Changing a minibinder against a bacterial DUF2283 protein

The surface this binder covered was a stretch of hydrophobic side chains on a bacterial DUF2283 domain-containing protein, bordered by loops and an exposed strand edge. The 77-residue minibinder paired one of its own strands with that edge and laid its sheet and a helix over the rest.

Target sequence: MKIKYFSDTDTALIEFFSRKTSETKEINENIYIDLDASGNLVALRIEHARQQANLPFLSYEQVEEEKPKKSHQRARLKIHR

Starting binder: MEYLIESEDGRYRLRLEADGPRRLSFEVSYRDDDGDEVYRVFSVTFAFPDGLAERIARRIKRYYESLPHRRYRVYEL

Co-folded model of the target and the binder:
Amino acid sequence: MKIKYFSDTDTALIEFFSRKTSETKEINENIYIDLDASGNLVALRIEHARQQANLPFLSYEQVEEEKPKKSHQRARLKIHR
Amino acid sequence: MEYLIESEDGRYRLRLEADGPRRLSFEVSYRDDDGDEVYRVFSVTFAFPDGLAERIARRIKRYYESLPHRRYRVYEL
């Protein structure tokens, strides 16, 4: 997952996956979702991000990849403010 | 409020949880099955202006409910 903030336009882009965007849907004039060819939500775009999403507040957690076995120990990254 | 969206093939999950009028969490998982069953799960929480978190969640839910072919199952939790 990548989180980009463009300070010149106050735009936040949250890419859940590095997949090609096939379609963008407007939730409102400031919030857009990007969808892949299957219709899966792959990115979220927030205009006026400080007002719309209270940046810089962000909580992030990557839950571990599930493999059949072995070590369940994975890095869980939490970003707290 | 809480919605779970699952693709018909089970390779994609989207969980939307509005915790109060301002907080919306996205829990997104995708299985990239190149011979290994690997799930990638991310959870991101945002604080939105009053009332917007639930409206976003409902709009996304309605989008998935409107798709032809029932490519997704939508659950209200």
């Amino acid at each position: 997952m990548k989180i980009k903030y463009f300070s010149d336009t106050d735009t936040a882009l949250i890419e859940f996956f590095s997949r090609k965007t096939s379609e963008t849907k407007e939730i409102n004039e400031n919030i857009y979702i990007d969808l892949d060819a299957s219709g899966n939500l792959v990115a979220l775009r927030i205009e006026h991000a400080r007002q719309q999403a209270n940046l810089p507040f962000l909580s992030y957690e990557q839950v571990e990849e599930e493999k059949p076995k072995k070590s369940h120990q994975r890095a869980r990254l939490k970003i707290h403010r | 409020m809480e919605y779970l969206i699952e693709s018909e093939d089970g390779r994609y999950r989207l969980r939307l949880e509005a915790d109060g009028p301002r907080r919306l969490s996205f829990e997104v998982s995708y299985r990239d099955d190149d011979g290994d069953e690997v799930y990638r799960v991310f959870s991101v929480t945002f604080a939105f202006p009053d009332g917007l978190a639930e409206r976003i969640a409902r709009r996304i839910k309605r989008y998935y409910e409107s798709l032809p072919h029932r490519r997704y199952r939508v659950y209200e939790l």

All structures and changes in binding described here came from computation, with nothing measured. Each trial altered the best design so far, called the parent, and was compared with it. Changes always refer to binder residues.

The first trial was I60K, and with it in place, predicted binding fell. In the binder's helix, I60 had rested against the target's I33. The variant could not be docked with confidence, but a charged lysine was probably a poor match for such an oily neighbor.

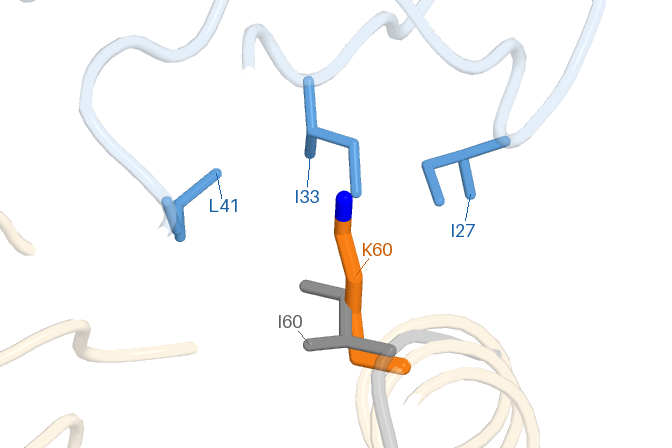
I60K near target I27, I33 and L41, with the old side chain gray, the new one orange and the target's residues blue. Throughout, dashed lines are the polar contacts of just the one model drawn; the description keeps to bonds found in a majority of the models.

The S43R variant gained a great deal of predicted affinity. Position 43, on the binder's pairing strand, already made a backbone hydrogen bond with target E61. Arginine kept that bond and laid its long side chain against the glutamate, where the opposite charges may have helped. Elsewhere, binder R40 formed a salt bridge with target E64, and binder I60 reached target I27. This variant became the parent.

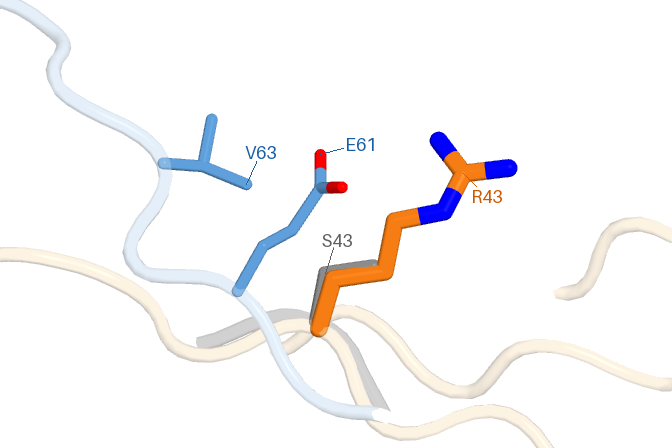
S43R beside target E61 and V63.

Introducing Y12H gave looser binding in the model. On the binder's second strand, Y12 had leaned on target N40 and L41 and hydrogen bonded to the L41 backbone. Histidine bonded to N40 but lost L41 altogether, suggesting that the shorter ring lacked the necessary reach.

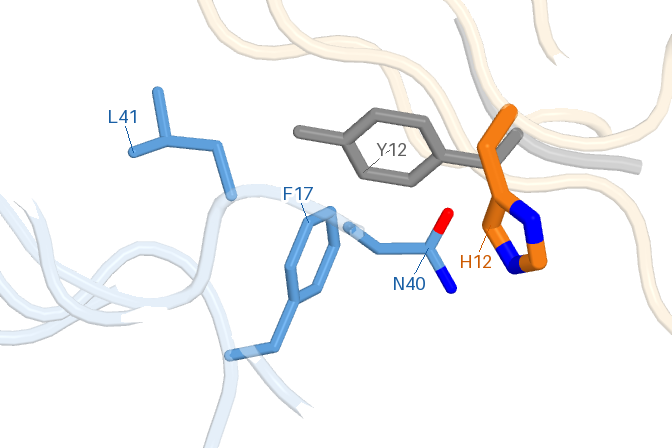
Y12H among target F17, N40 and L41.

What E65A did to predicted binding was essentially nothing. Neither glutamate nor alanine at this position in the binder's helix had a lasting contact with the target. The salt bridge from binder R40 to target E64 disappeared at no apparent cost, and the parent stayed as it was.

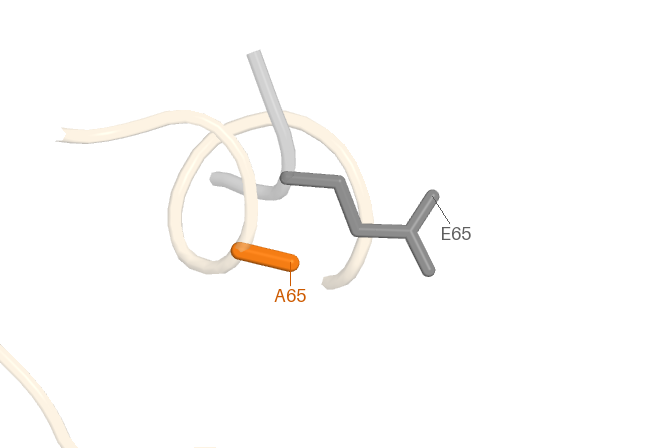
E65A, with no target residue close enough to draw.

With F42N in place, modelled binding dropped. From the pairing strand, F42 had pressed against target M1, Y60 and Q62, whereas asparagine only grazed Q62. The binder shifted, and its neighboring V41 lost a backbone hydrogen bond to target V63. The large ring seemed to help hold this end of the strand in place.

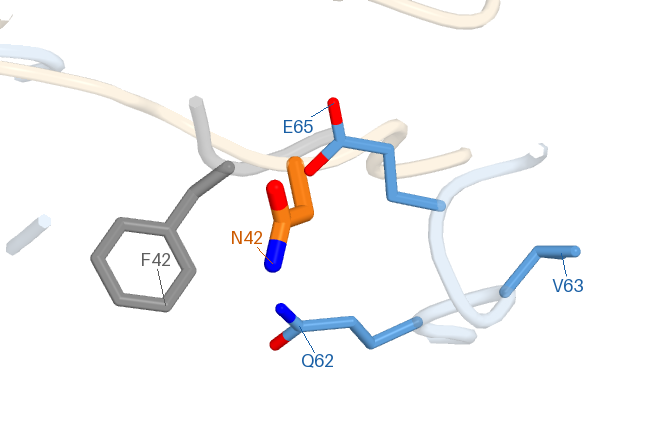
F42N near target Q62, V63 and E65.

The E37Q/V41F/I60M variant lost predicted affinity. Binder loop position 37 stayed clear of the target. F41 kept the backbone bond to target V63 and added contact with E64, while M60 touched target I33 as well as I27. However, binder Y64 lost its hydrogen bond to the backbone of target L41. The extra contact did not pay off, and no single change could be blamed.

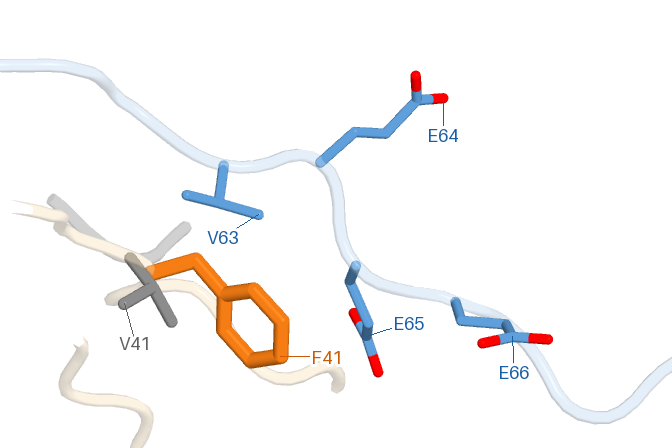
V41F beside target V63, E64, E65 and E66.

Bringing in F42R/F46L/F48L led to weaker computed binding. R42 traded the phenylalanine's partners for target V63 and a salt bridge with E65. Farther along the pairing strand, F46 had nestled among target I14, L44, I46, A53, L55 and L58, of which leucine kept only I14 and L58. In the binder's next loop, L48 held target A53 but let go of I31 and I46. The binder also shifted. Together, the replacements apparently filled this hydrophobic surface less well than the rings had.

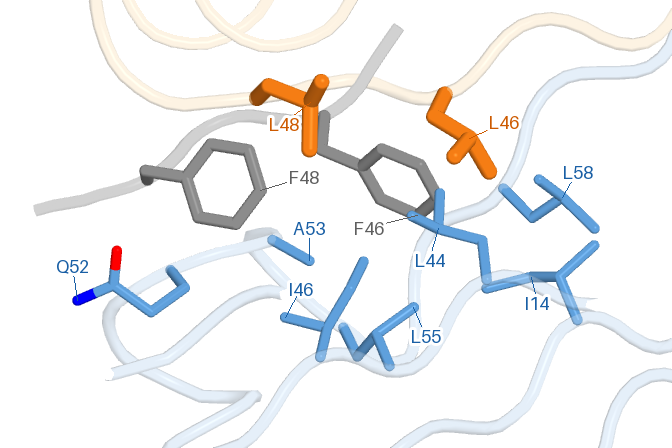
F46L and F48L among target I14, L44, I46, A53, L55 and L58.

Relative to the parent, R40E made little predicted difference. The binder's loop arginine had lain against target Q62 and formed the salt bridge with E64, while glutamate merely brushed V63. Since even reversing the charge was tolerated, that bridge probably contributed little. The parent was retained.

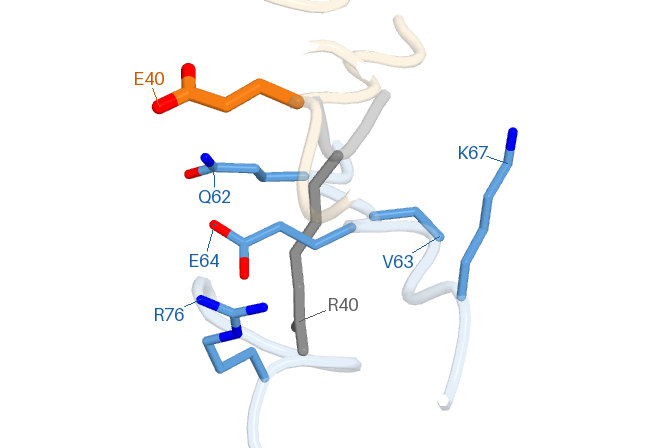
R40E near target Q62, V63 and E64.

With F42P in place, binding was predicted to decline. Like asparagine, proline gave up target M1 and Y60 and hardly reached Q62. Again the binder moved and lost the backbone bond between its V41 and target V63. Proline suits strands poorly, but the similar result with asparagine pointed to the missing ring as the shared cause.

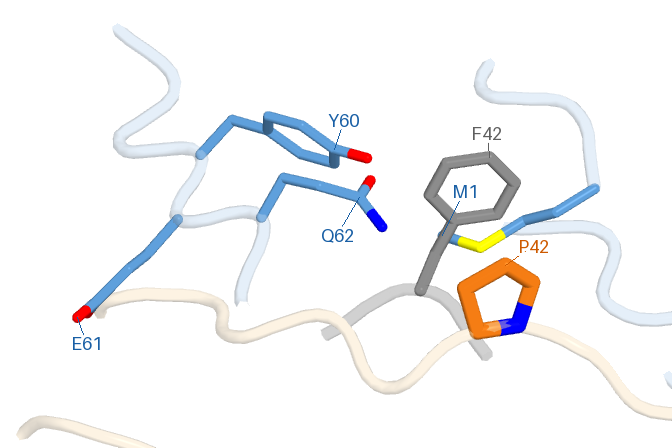
F42P near target M1, Y60, E61 and Q62.

The Y12A/V28L/Y39W variant suffered a large loss of predicted affinity. In the parent, binder Y12 had gripped target N40 and L41, V28 on the third strand had covered target F16 and F17, and loop residue Y39 had skimmed F17. No reliable complex emerged. Removing the tyrosine at 12 was a plausible cause, given the histidine result, but the two bulkier replacements could also have contributed.

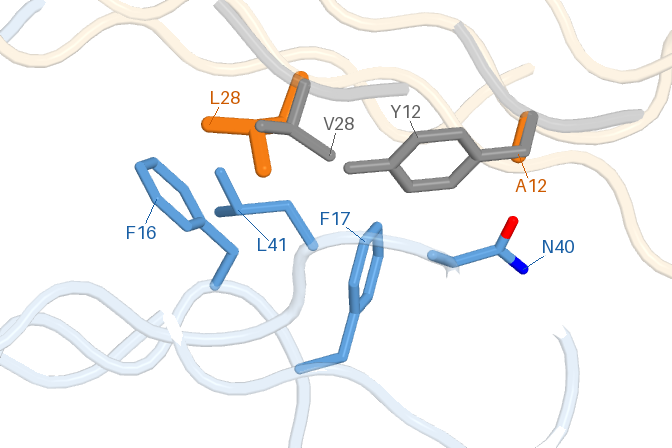
V28L and Y12A near target F16, F17, N40 and L41.

When E37Q/R40F/Y64A was introduced, modelled binding became far looser. Binder E37 had no regular partner, and R40 had already proved replaceable by glutamate. Y64, in the binder's helix, had hydrogen bonded to the backbone of target G39 and L41, which an alanine side chain cannot do. That made it the leading suspect, although the variant's placement was too uncertain to inspect and the change was not tested alone.

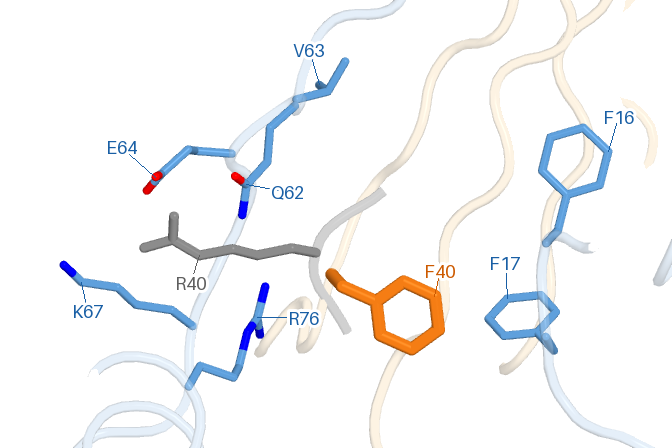
R40F near target F16, F17, Q62, V63 and E64.

The predicted effect of S29K/A47H/Y64S was to reduce binding. Binder strand positions 29 and 47 only skirted the target before and after, the former near F17 and the latter near Q52, A53 and N54. The clearest difference was at binder position 64, where serine lost the tyrosine's bonds to the target backbone. Its hydroxyl was presumably too far away, though the other changes may have played a part.

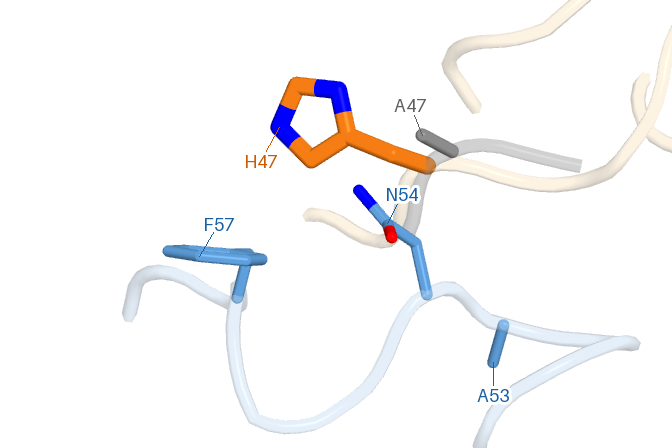
A47H beside target A53, N54 and F57.

With L14F/F46V/F48M in place, computed binding fell sharply. On the binder's second strand, L14 had met target L41, while binder F46 and F48 had covered the patch around target I46. The model could not settle on a convincing complex. All the replacements were hydrophobic, so size and shape probably mattered as well as oiliness, but their effects could not be separated.

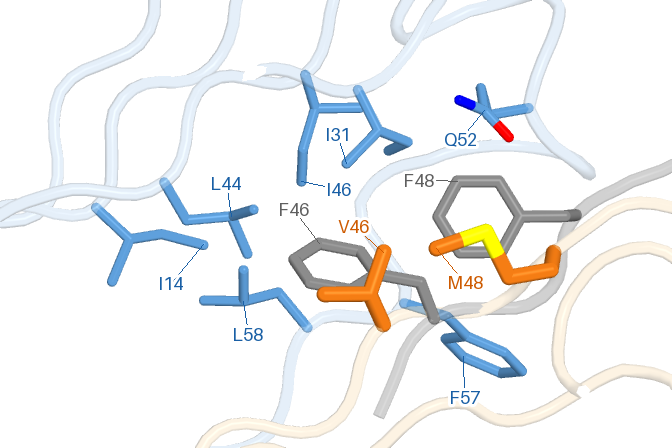
F46V and F48M among target I14, I31, L44, I46 and L58.

The Y72S variant was predicted to lose affinity. From the binder's last strand, Y72 had rested on target G39 and hydrogen bonded along the loop from S38 to N40. Serine made no persistent contact, and binder Y64 also lost its bond to target L41. A large side chain seemed useful here, though this trial removed the ring and its hydrogen bonds together.

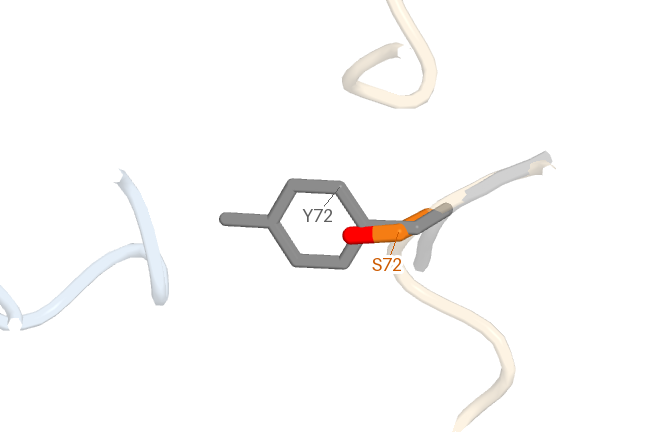
Y72S, with no target residue close enough to draw.

Introducing Y63F left expected binding steady. This residue in the binder's helix lay against target K25 and L35 with or without its hydroxyl, so the ring appeared to be sufficient. The parent kept its tyrosine.

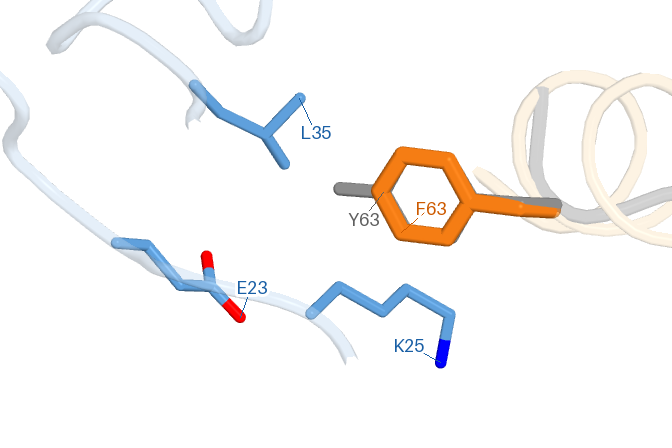
Y63F beside target E23, K25 and L35.

V38N did next to nothing to predicted binding and was not carried forward. The binder's loop valine had touched target E66, and asparagine found no regular partner. That contact at the rim of the interface was apparently dispensable.

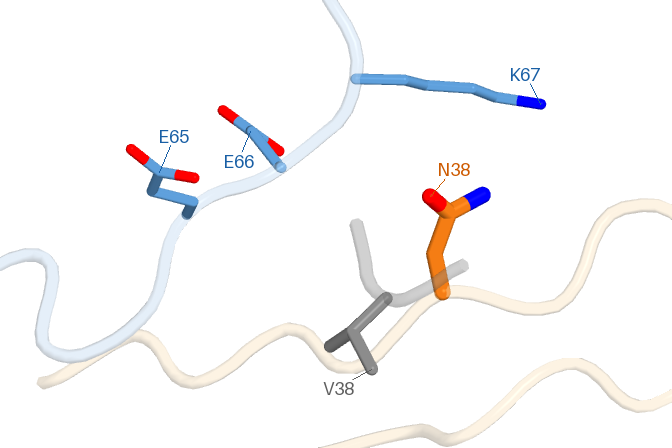
V38N near target E65, E66 and K67.

With R71Y in place, modelled binding stayed level. Binder R71, in the loop before the last strand, had hydrogen bonded to the backbone of target S38, and tyrosine did not replace that contact. The bond may have been worth little because water could serve as a partner instead. The parent was unchanged.

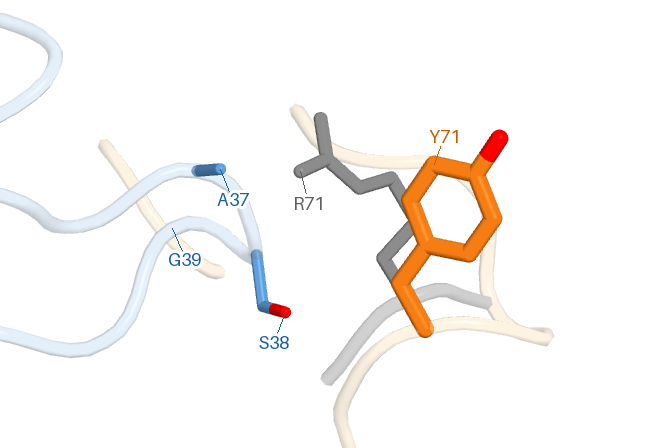
R71Y near target A37, S38 and G39.

The P49R variant gained predicted affinity. In the loop after the binder's pairing strand, proline had simply rested on target Q52. Arginine bonded to Q52 backbone to backbone and also made a side-chain hydrogen bond with it. Proline has no backbone NH to donate, so replacing it may have helped as much as the new side chain did. This became the parent, carrying S43R and P49R.

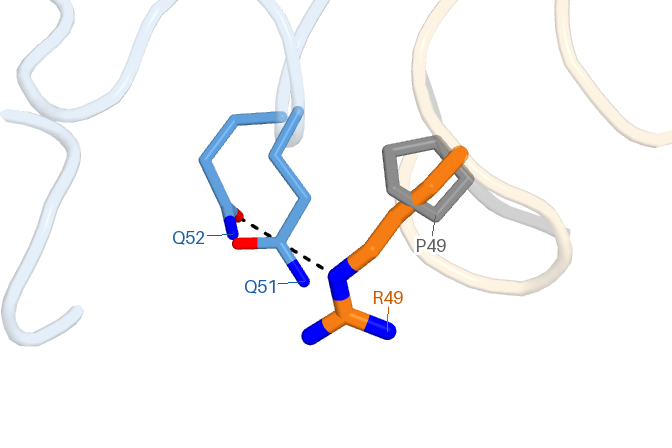
P49R beside target Q51 and Q52.

Adding V28P/A47N/Y72F gave tighter binding in the model. Binder P28 covered target F16 and F17 as valine had, and N47 remained at the fringe, near target A53 and N54. F72 gave up the tyrosine's hydrogen bonds but lay against target G39 and N40, which suggested that the ring was what serine had lacked. Nearby, binder F42 gained target F16 and binder I60 gained target L41, while other contacts were lost. The contacts did not clearly explain the improvement or single out a change, and all three were kept.

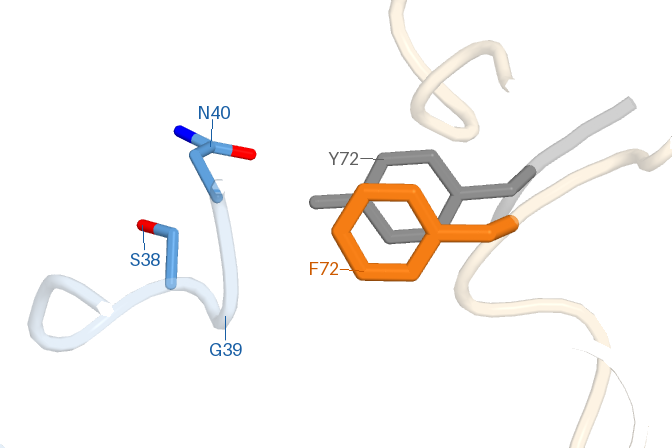
Y72F beside target S38, G39 and N40.

That design, V28P/S43R/A47N/P49R/Y72F relative to the start, was the best overall. It was predicted to bind far better than the starting binder, with a confidently modelled interface in which binder R43 formed a salt bridge with target E61.

Final binder: MEYLIESEDGRYRLRLEADGPRRLSFEPSYRDDDGDEVYRVFRVTFNFRDGLAERIARRIKRYYESLPHRRFRVYEL

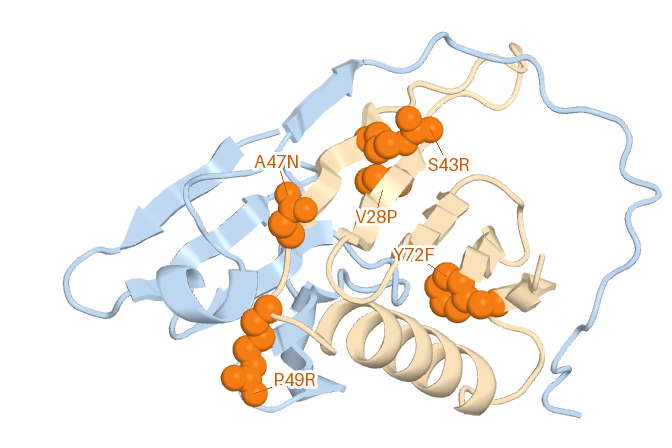
The whole final complex, with the target pale blue, the binder pale orange and the side chains that differ from the start shown as orange spheres.

For this target, the predictions favored a binder strand paired through positions 41, 43 and 45 with target V63, E61 and S59. They favored arginine at binder position 43, facing target E61, and at 49, bonded to the backbone of target Q52. The hydrophobic surface was best served by binder F42 against target M1 and Y60, and by binder I60 against target I27, I33 and L41. Binder F46 and F48 around target I46 also looked worth keeping, although they were only changed in combinations.

At the target's loop from S38 to L41, the predictions favored aromatic binder residues: tyrosine at 12, a ring at 72 and, less certainly, tyrosine at 64 to reach the target backbone. Binder positions 38, 40, 65 and 71 tolerated the single changes tried, and 63 accepted either tyrosine or phenylalanine. What the predictions argued against was shrinking the rings at binder positions 12, 42 and 72, placing a charge at 60, or trading hydrophobic packing for a salt bridge at the rim.